User: The binder covers a patch of helices and loops on an HD domain-containing protein from Prevotellaceae. How does it sit there?

Target sequence: MNRTQRLSQRVIEYYADNAPVASQIMHTQSVAHFARLIAETEGLDNKTCEMMEEAAWLHDIGCPPARQKYGDSKPPHQECEGKRMVHEWLDNDPDFTAKETSWLADAVGGHHRVTEAHRLHFEPLFEADLIVNLFEGYYKPDMAQHFVNSGAVSTSTGLALFEKLFGAK

Starting 80-residue minibinder: MLEELDLDERHVYIFAYAYLSNGADGDPAARREALENLDSLLEEGGAAARPIAREVLEEMHREREISDELYRQGLAVIES

Folding the sequences together gives this model.
């Protein structure tokens, strides 16, 4: 197994020990697929696409400890916990460089903020999470057009997907 | 209005709208979550976030997209 597959297995096993298991795994897997699809279609290099998929697998791992510690998984709480966990999991992993771990931790630590997506260049992850949240009904369908109009969706691939999937142009 | 906003301000605008929209259907749990997410958005956005979130709340209320109760509770969050 390559390192991305090993990481995905670790995330799946982590969620198996922390409820809700099935919905969280399905959400995460879907975000990871779309994030890599968008990154590849944008023509990003293979390492960047790999790390985009890895960031997507990791992005919500902070939700269980946030719920335990704070009673909720509000974005600031879960992002803070997730960033800490990425360092705990990967700082001593020989398959990840310190620079790679830091980027993954920072992406997880800011994954709800479009400004961080632009600053750290994880737009494919950000857009993938919006797509999957729209599919799951977390956002009402008419928010798709608002995400396009506001610039929350900015990649050529993301804009094309939003038009095709949601009619947002 | 979005044309006048920078990226940070647009972020506040769209996510205030998204969170309040999620709470609009009268489900108490969804409304509570919407208000908690709005509160978190304001904490992250600093002083500039409150005027924008208020404008979103007023617009949605004027357009009858949110209930009087969600409007009142949203105002309390924004003004805290």
């Amino acid at each position: 197994m390559n390192r991305t597959q090993r990481l995905s297995q670790r995330v799946i096993e982590y969620y198996a020990d922390n409820a809700p298991v099935a919905s969280q795994i399905m959400h995460t897997q879907s975000v990871a697929h779309f994030a890599r699809l968008i990154a590849e279609t944008e023509g990003l290099d293979n390492k960047t696409c790999e790390m985009m998929e890895e960031a997507a697998w990791l992005h919500d791992i902070g939700c269980p400890p946030a719920r335990q510690k704070y009673g909720d998984s509000k974005p600031p709480h879960q992002e803070c916990e997730g960033k800490r966990m990425v360092h705990e999991w990967l700082d001593n992993d020989p398959d990840f460089t310190a620079k790679e771990t830091s980027w993954l931790a920072d992406a997880v630590g800011g994954h709800h903020r479009v400004t961080e997506a632009h600053r750290l260049h994880f737009e494919p992850l950000f857009e993938a999470d919006l797509i999957v949240n729209l599919f799951e009904g977390y956002y009402k369908p008419d928010m798709a057009q608002h995400f396009v109009n506001s610039g929350a969706v900015s990649t050529s691939t993301g804009l094309a997907l939003f038009e095709k999937l949601f009619g947002a142009k | 209005m979005l044309e006048e906003l920078d990226l940070d301000e647009r972020h506040v605008y769209i996510f205030a709208y998204a969170y309040l929209s999620n709470g609009a259907d009268g489900d108490p749990a969804a409304r509570r979550e919407a208000l908690e997410n709005l509160d978190s958005l304001l904490e992250e956005g600093g002083a500039a976030a409150r005027p924008i979130a208020r404008e979103v709340l007023e617009e949605m209320h004027r357009e009858r997209e949110i209930s009087d109760e969600l409007y009142r509770q949203g105002l309390a969050v924004i003004e805290s």

Reply: The binder's first helix lies across a largely hydrophobic surface that includes target Val114, Phe126, Leu130, Met143 and Phe147. Its second helix meets target Lys74 and Pro76. All structures here are predicted, and every verdict on binding is calculated from them rather than measured.

User: What does the mutation Ile14→Ser do to the binder?

Reply: It ranks far worse. Ile14, in the first helix, rests against target Met143, His146, Phe147 and Ser150. The variant has no reliable pose, but small, polar serine probably leaves this hydrophobic site underfilled.

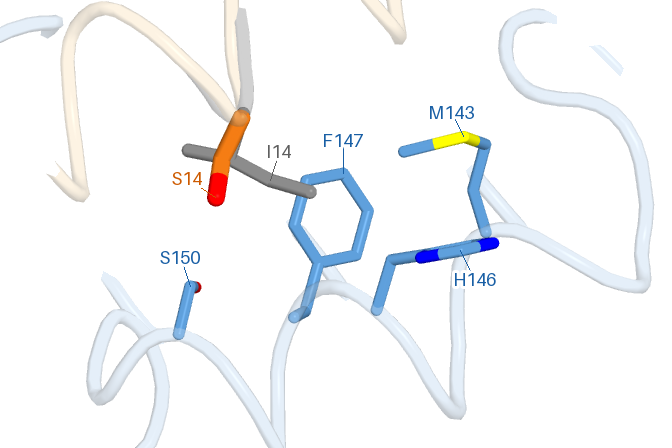
Ile14→Ser overlaid on the earlier pose near target Met143, His146, Phe147 and Ser150, with the old side chain gray, the new orange and target residues blue. Each close-up shows one of several predicted models, with close polar atoms joined by dashes; the text follows the consensus of the predictions, so the two can differ.

User: What about Leu7→Asp with Tyr19→Val?

Reply: The calculation strongly disfavors the pair. Both lie in the first helix, where Leu7 contacts target Val114, Thr115 and His118, and Tyr19 only grazes target Tyr138. With no dependable pose, neither mutation can be singled out.

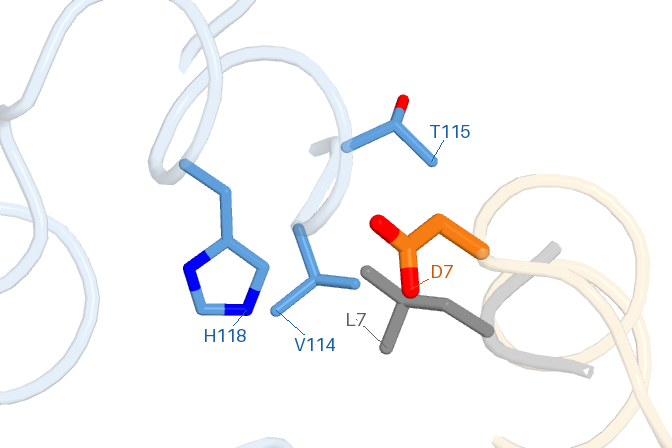
Leu7→Asp beside target Val114, Thr115 and His118.

User: And Tyr19→Glu, Glu36→Asn and Asp39→Ala?

Reply: Predicted affinity falls. In the second helix, Glu36 leans on target Lys74 and Asp39 brushes it. Removing their negative charges may weaken attraction to that lysine, though the pose is uncertain and Tyr19 changes too.

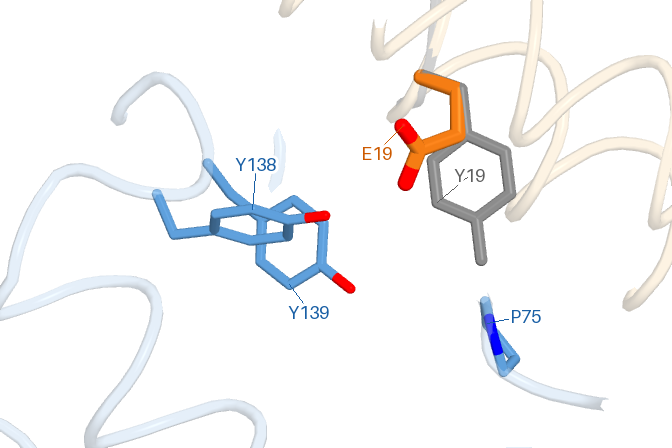
Tyr19→Glu superimposed on the earlier pose, with target Pro75, Tyr138 and Tyr139.

User: How do Leu2→Lys, Leu7→His and Tyr19→Met fare?

Reply: They rank much worse, and the binder cannot be placed with confidence. Leu2, in the opening loop, scarcely reaches target Asn149, so Leu7 has the most direct packing at stake. Still, Tyr19 is replaced again and may matter more than its slight contact suggests.

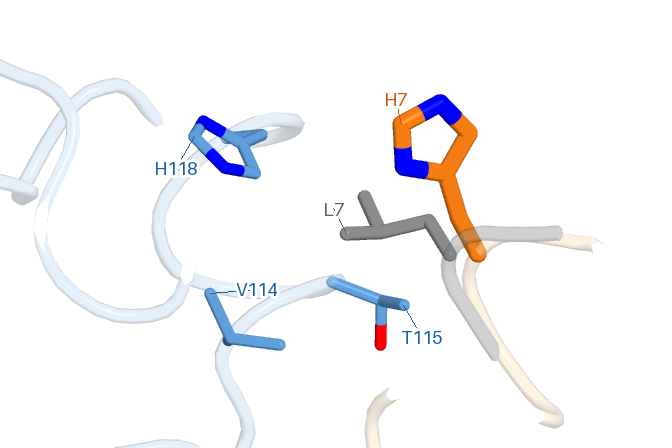
Leu7→His overlaid on the earlier pose near target Val114, Thr115 and His118.

User: What happens with Glu36→Asp, Asn37→Ser and Glu44→Asp?

Reply: This set is disfavored by the calculation. In the starting design, these second-helix residues respectively touch target Lys74, hydrogen-bond to target Tyr138 and lie against target Pro76. Each replacement is shorter and might fall short of its partner, but no trustworthy pose confirms that.

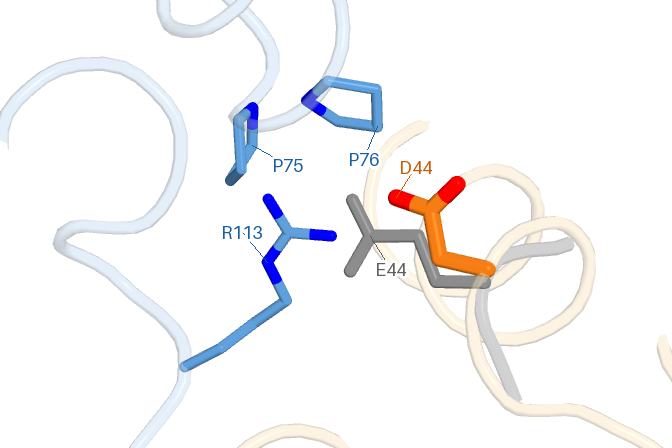
Glu44→Asp with target Pro75, Pro76 and Arg113.

User: What comes of Leu7→Thr, Asp8→Ser and Phe15→Lys?

Reply: Predicted affinity drops sharply. Leu7 and Asp8 both contact target Thr115, while Phe15, further along the first helix, nestles among target Phe126, Leu130 and Phe147. Burying lysine's charge there is a plausible cost, although the mutations come together and the pose is unresolved.

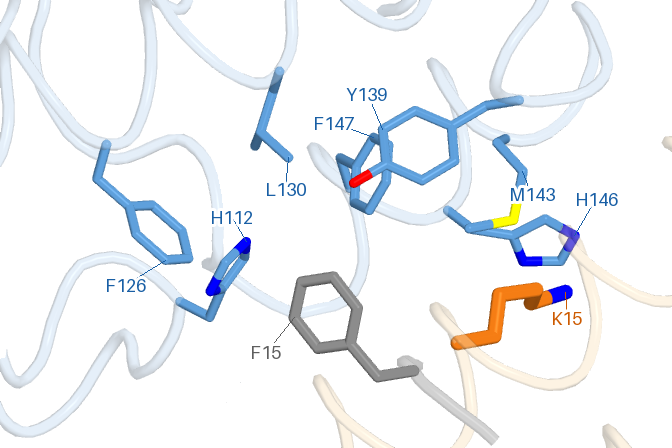
Phe15→Lys amid target His112, Phe126, Leu130, Tyr139, Met143, His146 and Phe147.

User: And Asn22→Phe alone?

Reply: It ranks worse. Asn22, late in the first helix, hydrogen-bonds to the backbone of target Tyr138. A phenylalanine side chain cannot make that bond and needs more room. Either could explain the result, since the variant's placement is uncertain.

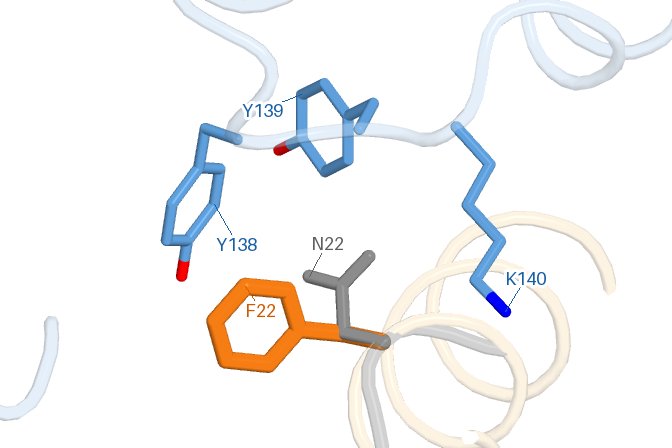
Asn22→Phe superimposed on the earlier pose beside target Tyr138, Tyr139 and Lys140.

User: How about Phe15→Trp, Ser21→Tyr and Ser40→Leu?

Reply: The calculation strongly favors them, and this design becomes the current lead. Trp15 keeps contact with target Leu130 and Phe147, trades Phe126 for Tyr139 and hydrogen-bonds to the backbone of target His112, which phenylalanine's ring cannot do.

Tyr21, in the first helix, retains serine's backbone hydrogen bond to target Lys140. It also lies against Lys140, Asp142 and Met143 and hydrogen-bonds to Asp142. In the second helix, Leu40 covers target Lys74 as well as Pro76.

Elsewhere, binder Leu2, Arg10 and Tyr13 gain contact with target Ser150, while Leu7 and His11 leave target Val114 and Ile14 leaves Met143. The larger side chains plausibly fill the surface better, but the credit belongs to the group.

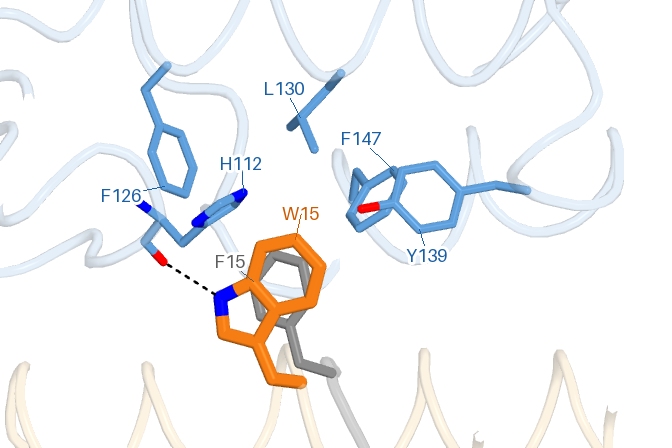
Phe15→Trp among target His112, Phe126, Leu130, Tyr139 and Phe147.

User: What does His11→Asn do?

Reply: Predicted affinity rises, so it joins the current lead. His11, in the first helix, touches and hydrogen-bonds to target Arg113. Asn11 stays against Arg113, reaches Val114 and hydrogen-bonds to that valine's backbone instead. Binder Trp15 adds packing with target His112 and Phe126, and Asp8 with Thr115. The compact amide seems to let the helix settle more snugly.

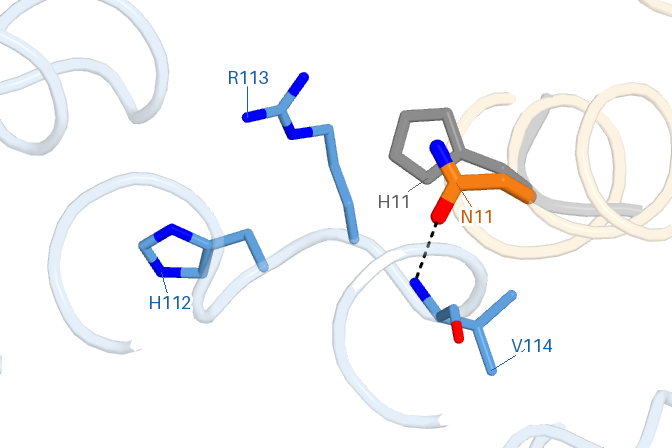
His11→Asn with target His112, Arg113 and Val114.

User: What about Glu4→Asn with Asp39→Arg?

Reply: They rank far worse than the current lead. Neither position, in the opening loop or the second helix, holds a steady target contact before or after. Yet the pose shifts, breaking binder Glu36's salt bridge to target Lys74, Ile14's backbone bond to His146 and Asp8's contact with Thr115. A more positive binder might suit Lys74 less, but direct contacts do not explain the shift.

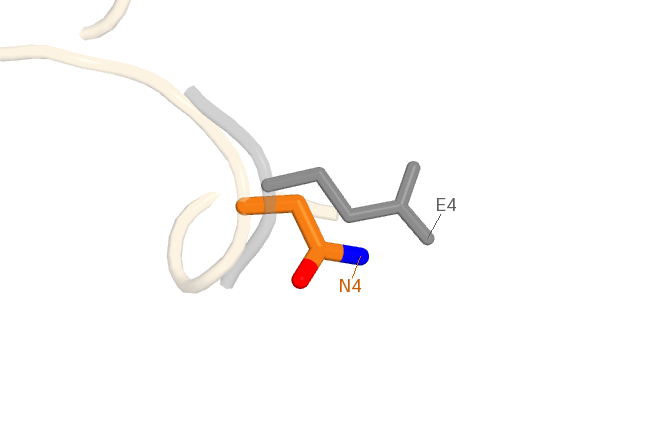
Glu4→Asn with the old binder laid onto the new pose and no target residue near enough to draw.

User: And Tyr19→Val with Tyr21→Phe?

Reply: Predicted affinity falls steeply. The binder docks differently, with Phe21 against target Val114, Thr115 and His118, away from Tyr21's site at Lys140, Asp142 and Met143. Position 19 goes from grazing target Pro75 to grazing Ser150. Losing the hydroxyl that can bond to Asp142 may contribute, though Tyr19→Val also appears in an earlier disfavored pair.

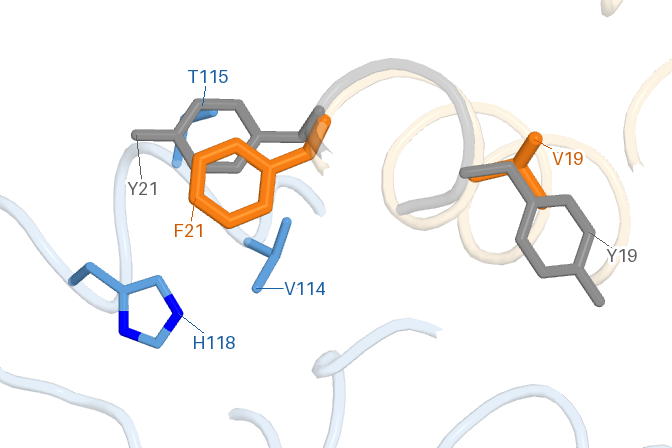
Tyr21→Phe and Tyr19→Val with target Val114, Thr115 and His118, the old binder overlaid on the new pose.

User: How do Tyr21→Arg and Glu33→Gln compare?

Reply: The calculation disfavors them. Arg21 leaves the tyrosine's site for target Pro76 and Arg113, forming a salt bridge with Glu79 but sitting near Arg113's positive charge. In the second helix, Glu33's salt bridge to target Lys74 disappears, and neutral Gln33 only skims Ser150. The new ion pair apparently does not repay these losses.

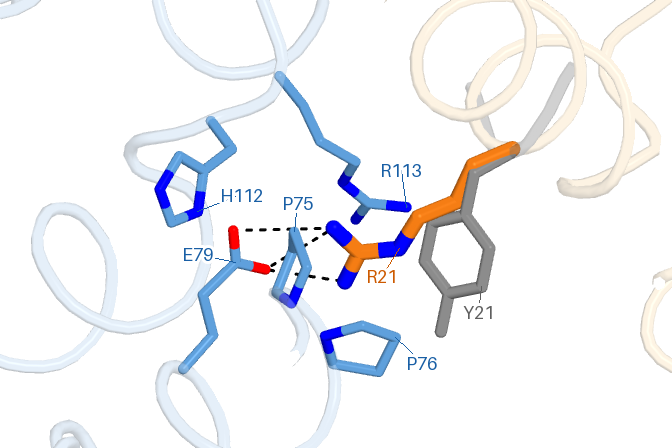
Tyr21→Arg near target Pro75, Pro76, Glu79, His112 and Arg113, the old binder overlaid on the new pose.

User: What follows from Glu36→Gln and Leu40→Ile?

Reply: The variant ranks worse. Ile40 touches target Lys74 and Pro76 as leucine does, but Gln36 loses the salt bridge to Lys74 and hardly meets it. Binder Asn37 gains a hydrogen bond to that lysine, while Asp8 leaves target Thr115. The missing charge is the likelier cause, though it is not isolated.

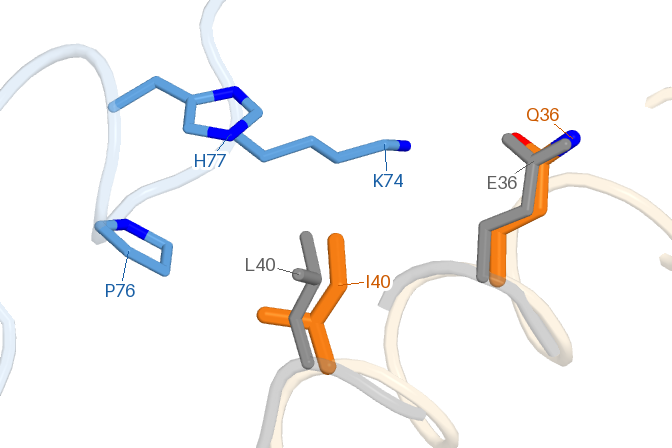
Leu40→Ile and Glu36→Gln beside target Lys74, Pro76 and His77.

User: What about Tyr17→Asp, Asn37→Asp and Glu44→Gln?

Reply: They are heavily disfavored by the calculation, with no credible pose. In the current lead, first-helix Tyr17 covers target Met143 and His146, Asn37 touches Lys74, and Glu44 meets Pro76 near the like-charged Glu79. Swapping the aromatic ring for a small acid may outweigh any relief of that repulsion.

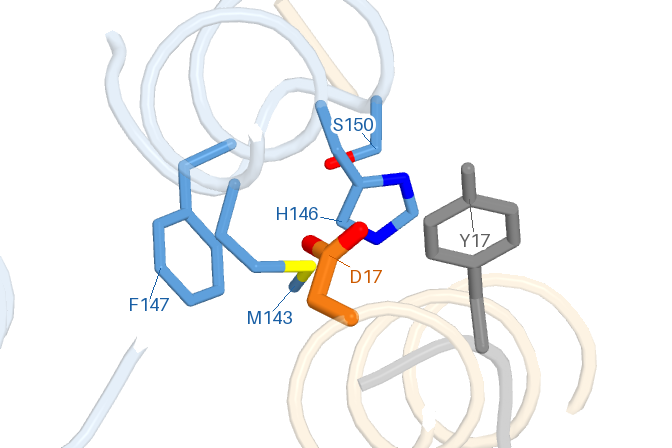
Tyr17→Asp laid onto the earlier pose, with target Met143, His146, Phe147 and Ser150.

User: And Asp8→Ala, Tyr21→Phe and Glu36→Leu?

Reply: Predicted affinity falls a long way. Ala8 keeps only a trace of aspartate's contact with target Thr115. Neither Phe21 nor Leu36 holds a steady target contact, so the hydrogen bond to Asp142 and this salt bridge to Lys74 are gone. Both positions appear to need their polar ends.

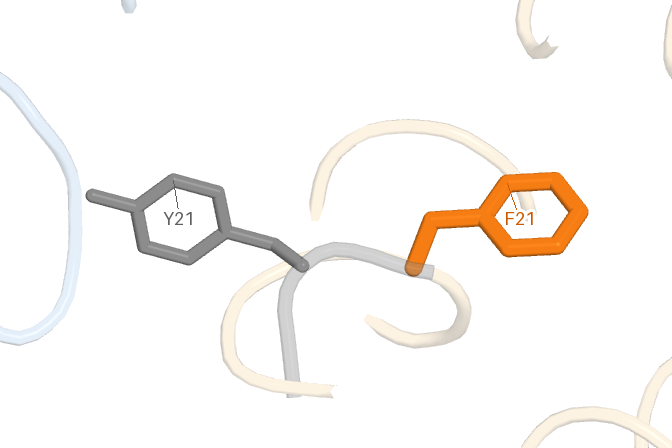
Tyr21→Phe with the old binder superimposed on the new pose and no target residue within drawing range.

User: How do Leu7→Phe, Glu36→Pro and Glu44→Trp do?

Reply: They rank much worse, and the pose is undetermined. Bulky rings replace Leu7 beside target Thr115 and His118, and Glu44 beside Pro76. Proline removes Glu36's charge pairing with target Lys74 and may distort the second helix. Any of these could be responsible.

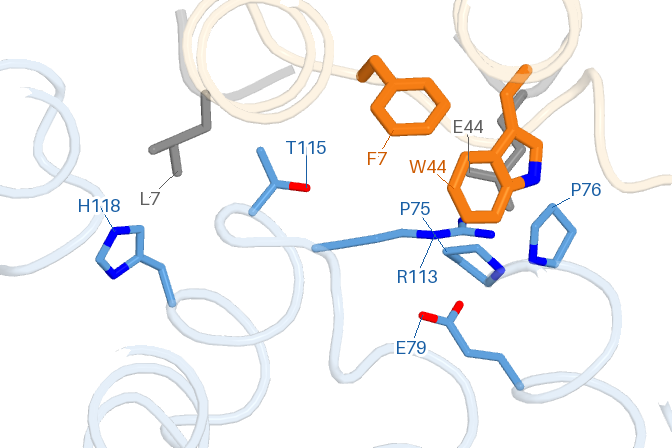
Glu44→Trp and Leu7→Phe with target Pro75, Pro76, Glu79, Arg113, Thr115 and His118.

User: What does Leu2→Val change?

Reply: Predicted affinity is essentially unchanged, and the current lead keeps leucine. Either side chain touches target Ser150. Binder Asp8 loses contact with target Thr115, and Arg10 its bond to the Ser150 backbone, at no evident net cost.

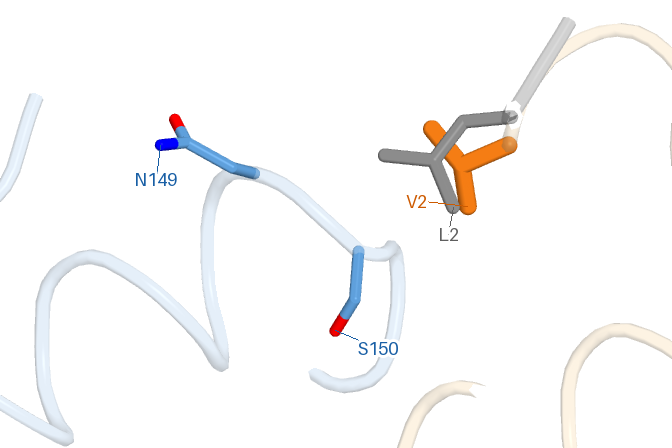
Leu2→Val next to target Asn149 and Ser150.

User: And Leu7→Asp with Glu33→Asp?

Reply: The pair ranks better and enters the current lead. Asp7 stays against target Thr115 but gives up His118, while Asp33 preserves the salt bridge to Lys74. Binder Arg10 gains contact with target Gly151, and Leu2 leaves Ser150. These small shifts do not clearly explain the gain. Leu7→Asp is also in the second round's disfavored pair, so its partner mutation or the surrounding design evidently matters.

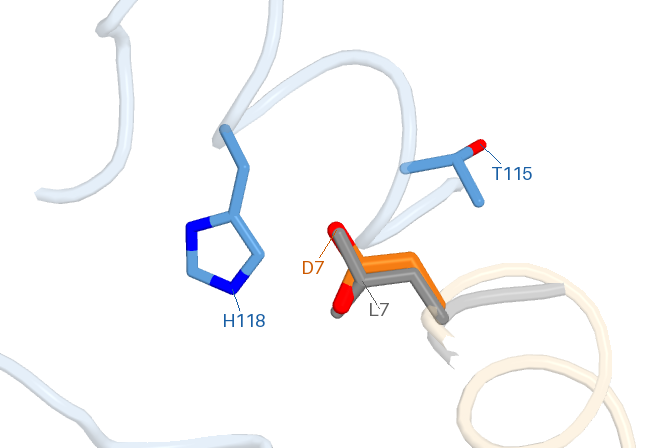
Leu7→Asp beside target Thr115 and His118.

User: Which design comes out best overall?

Reply: That one, which ranks far better than the start and has a confidently predicted interface. It carries Leu7→Asp, His11→Asn, Phe15→Trp, Ser21→Tyr, Glu33→Asp and Ser40→Leu.

Final sequence: MLEELDDDERNVYIWAYAYLYNGADGDPAARRDALENLDLLLEEGGAAARPIAREVLEEMHREREISDELYRQGLAVIES

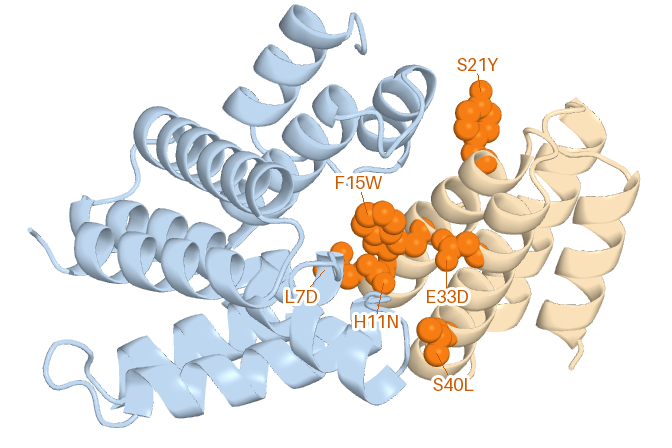
The whole final complex, with the target pale blue, the binder pale orange and side chains that differ from the start as orange spheres.

User: So what does this target want from a binder?

Reply: The predictions favor a first helix with hydrophobic bulk and well-placed hydrogen bonds. Binder Ile14 fills the site by target Val114, Phe147 and Ala152. Trp15 sits against Phe126, Leu130 and Tyr139 while bonding to the His112 backbone, and Tyr17 covers Met143 and His146. At binder position 11 they prefer a small amide that reaches the Val114 backbone, and at 21 a tyrosine that reaches Asp142.

On the second helix, they favor acids at 33 and 36 facing target Lys74, with leucine at 40 over Lys74 and Pro76. The best design also pairs binder Asp25 with target Lys140, and Glu44 with Arg113. Position 2 tolerates valine, and position 7 need not be hydrophobic.

The calculations argue against serine at 14, phenylalanine at 22, charges at 15 or 17, losing the hydroxyl at 21 and neutralizing the acids around target Lys74. Every variant replacing Tyr19 or Asp39 also ranks worse, despite their scant contact. Only the warnings at 14 and 22 rest on single mutations, and the rest are inferred from combinations.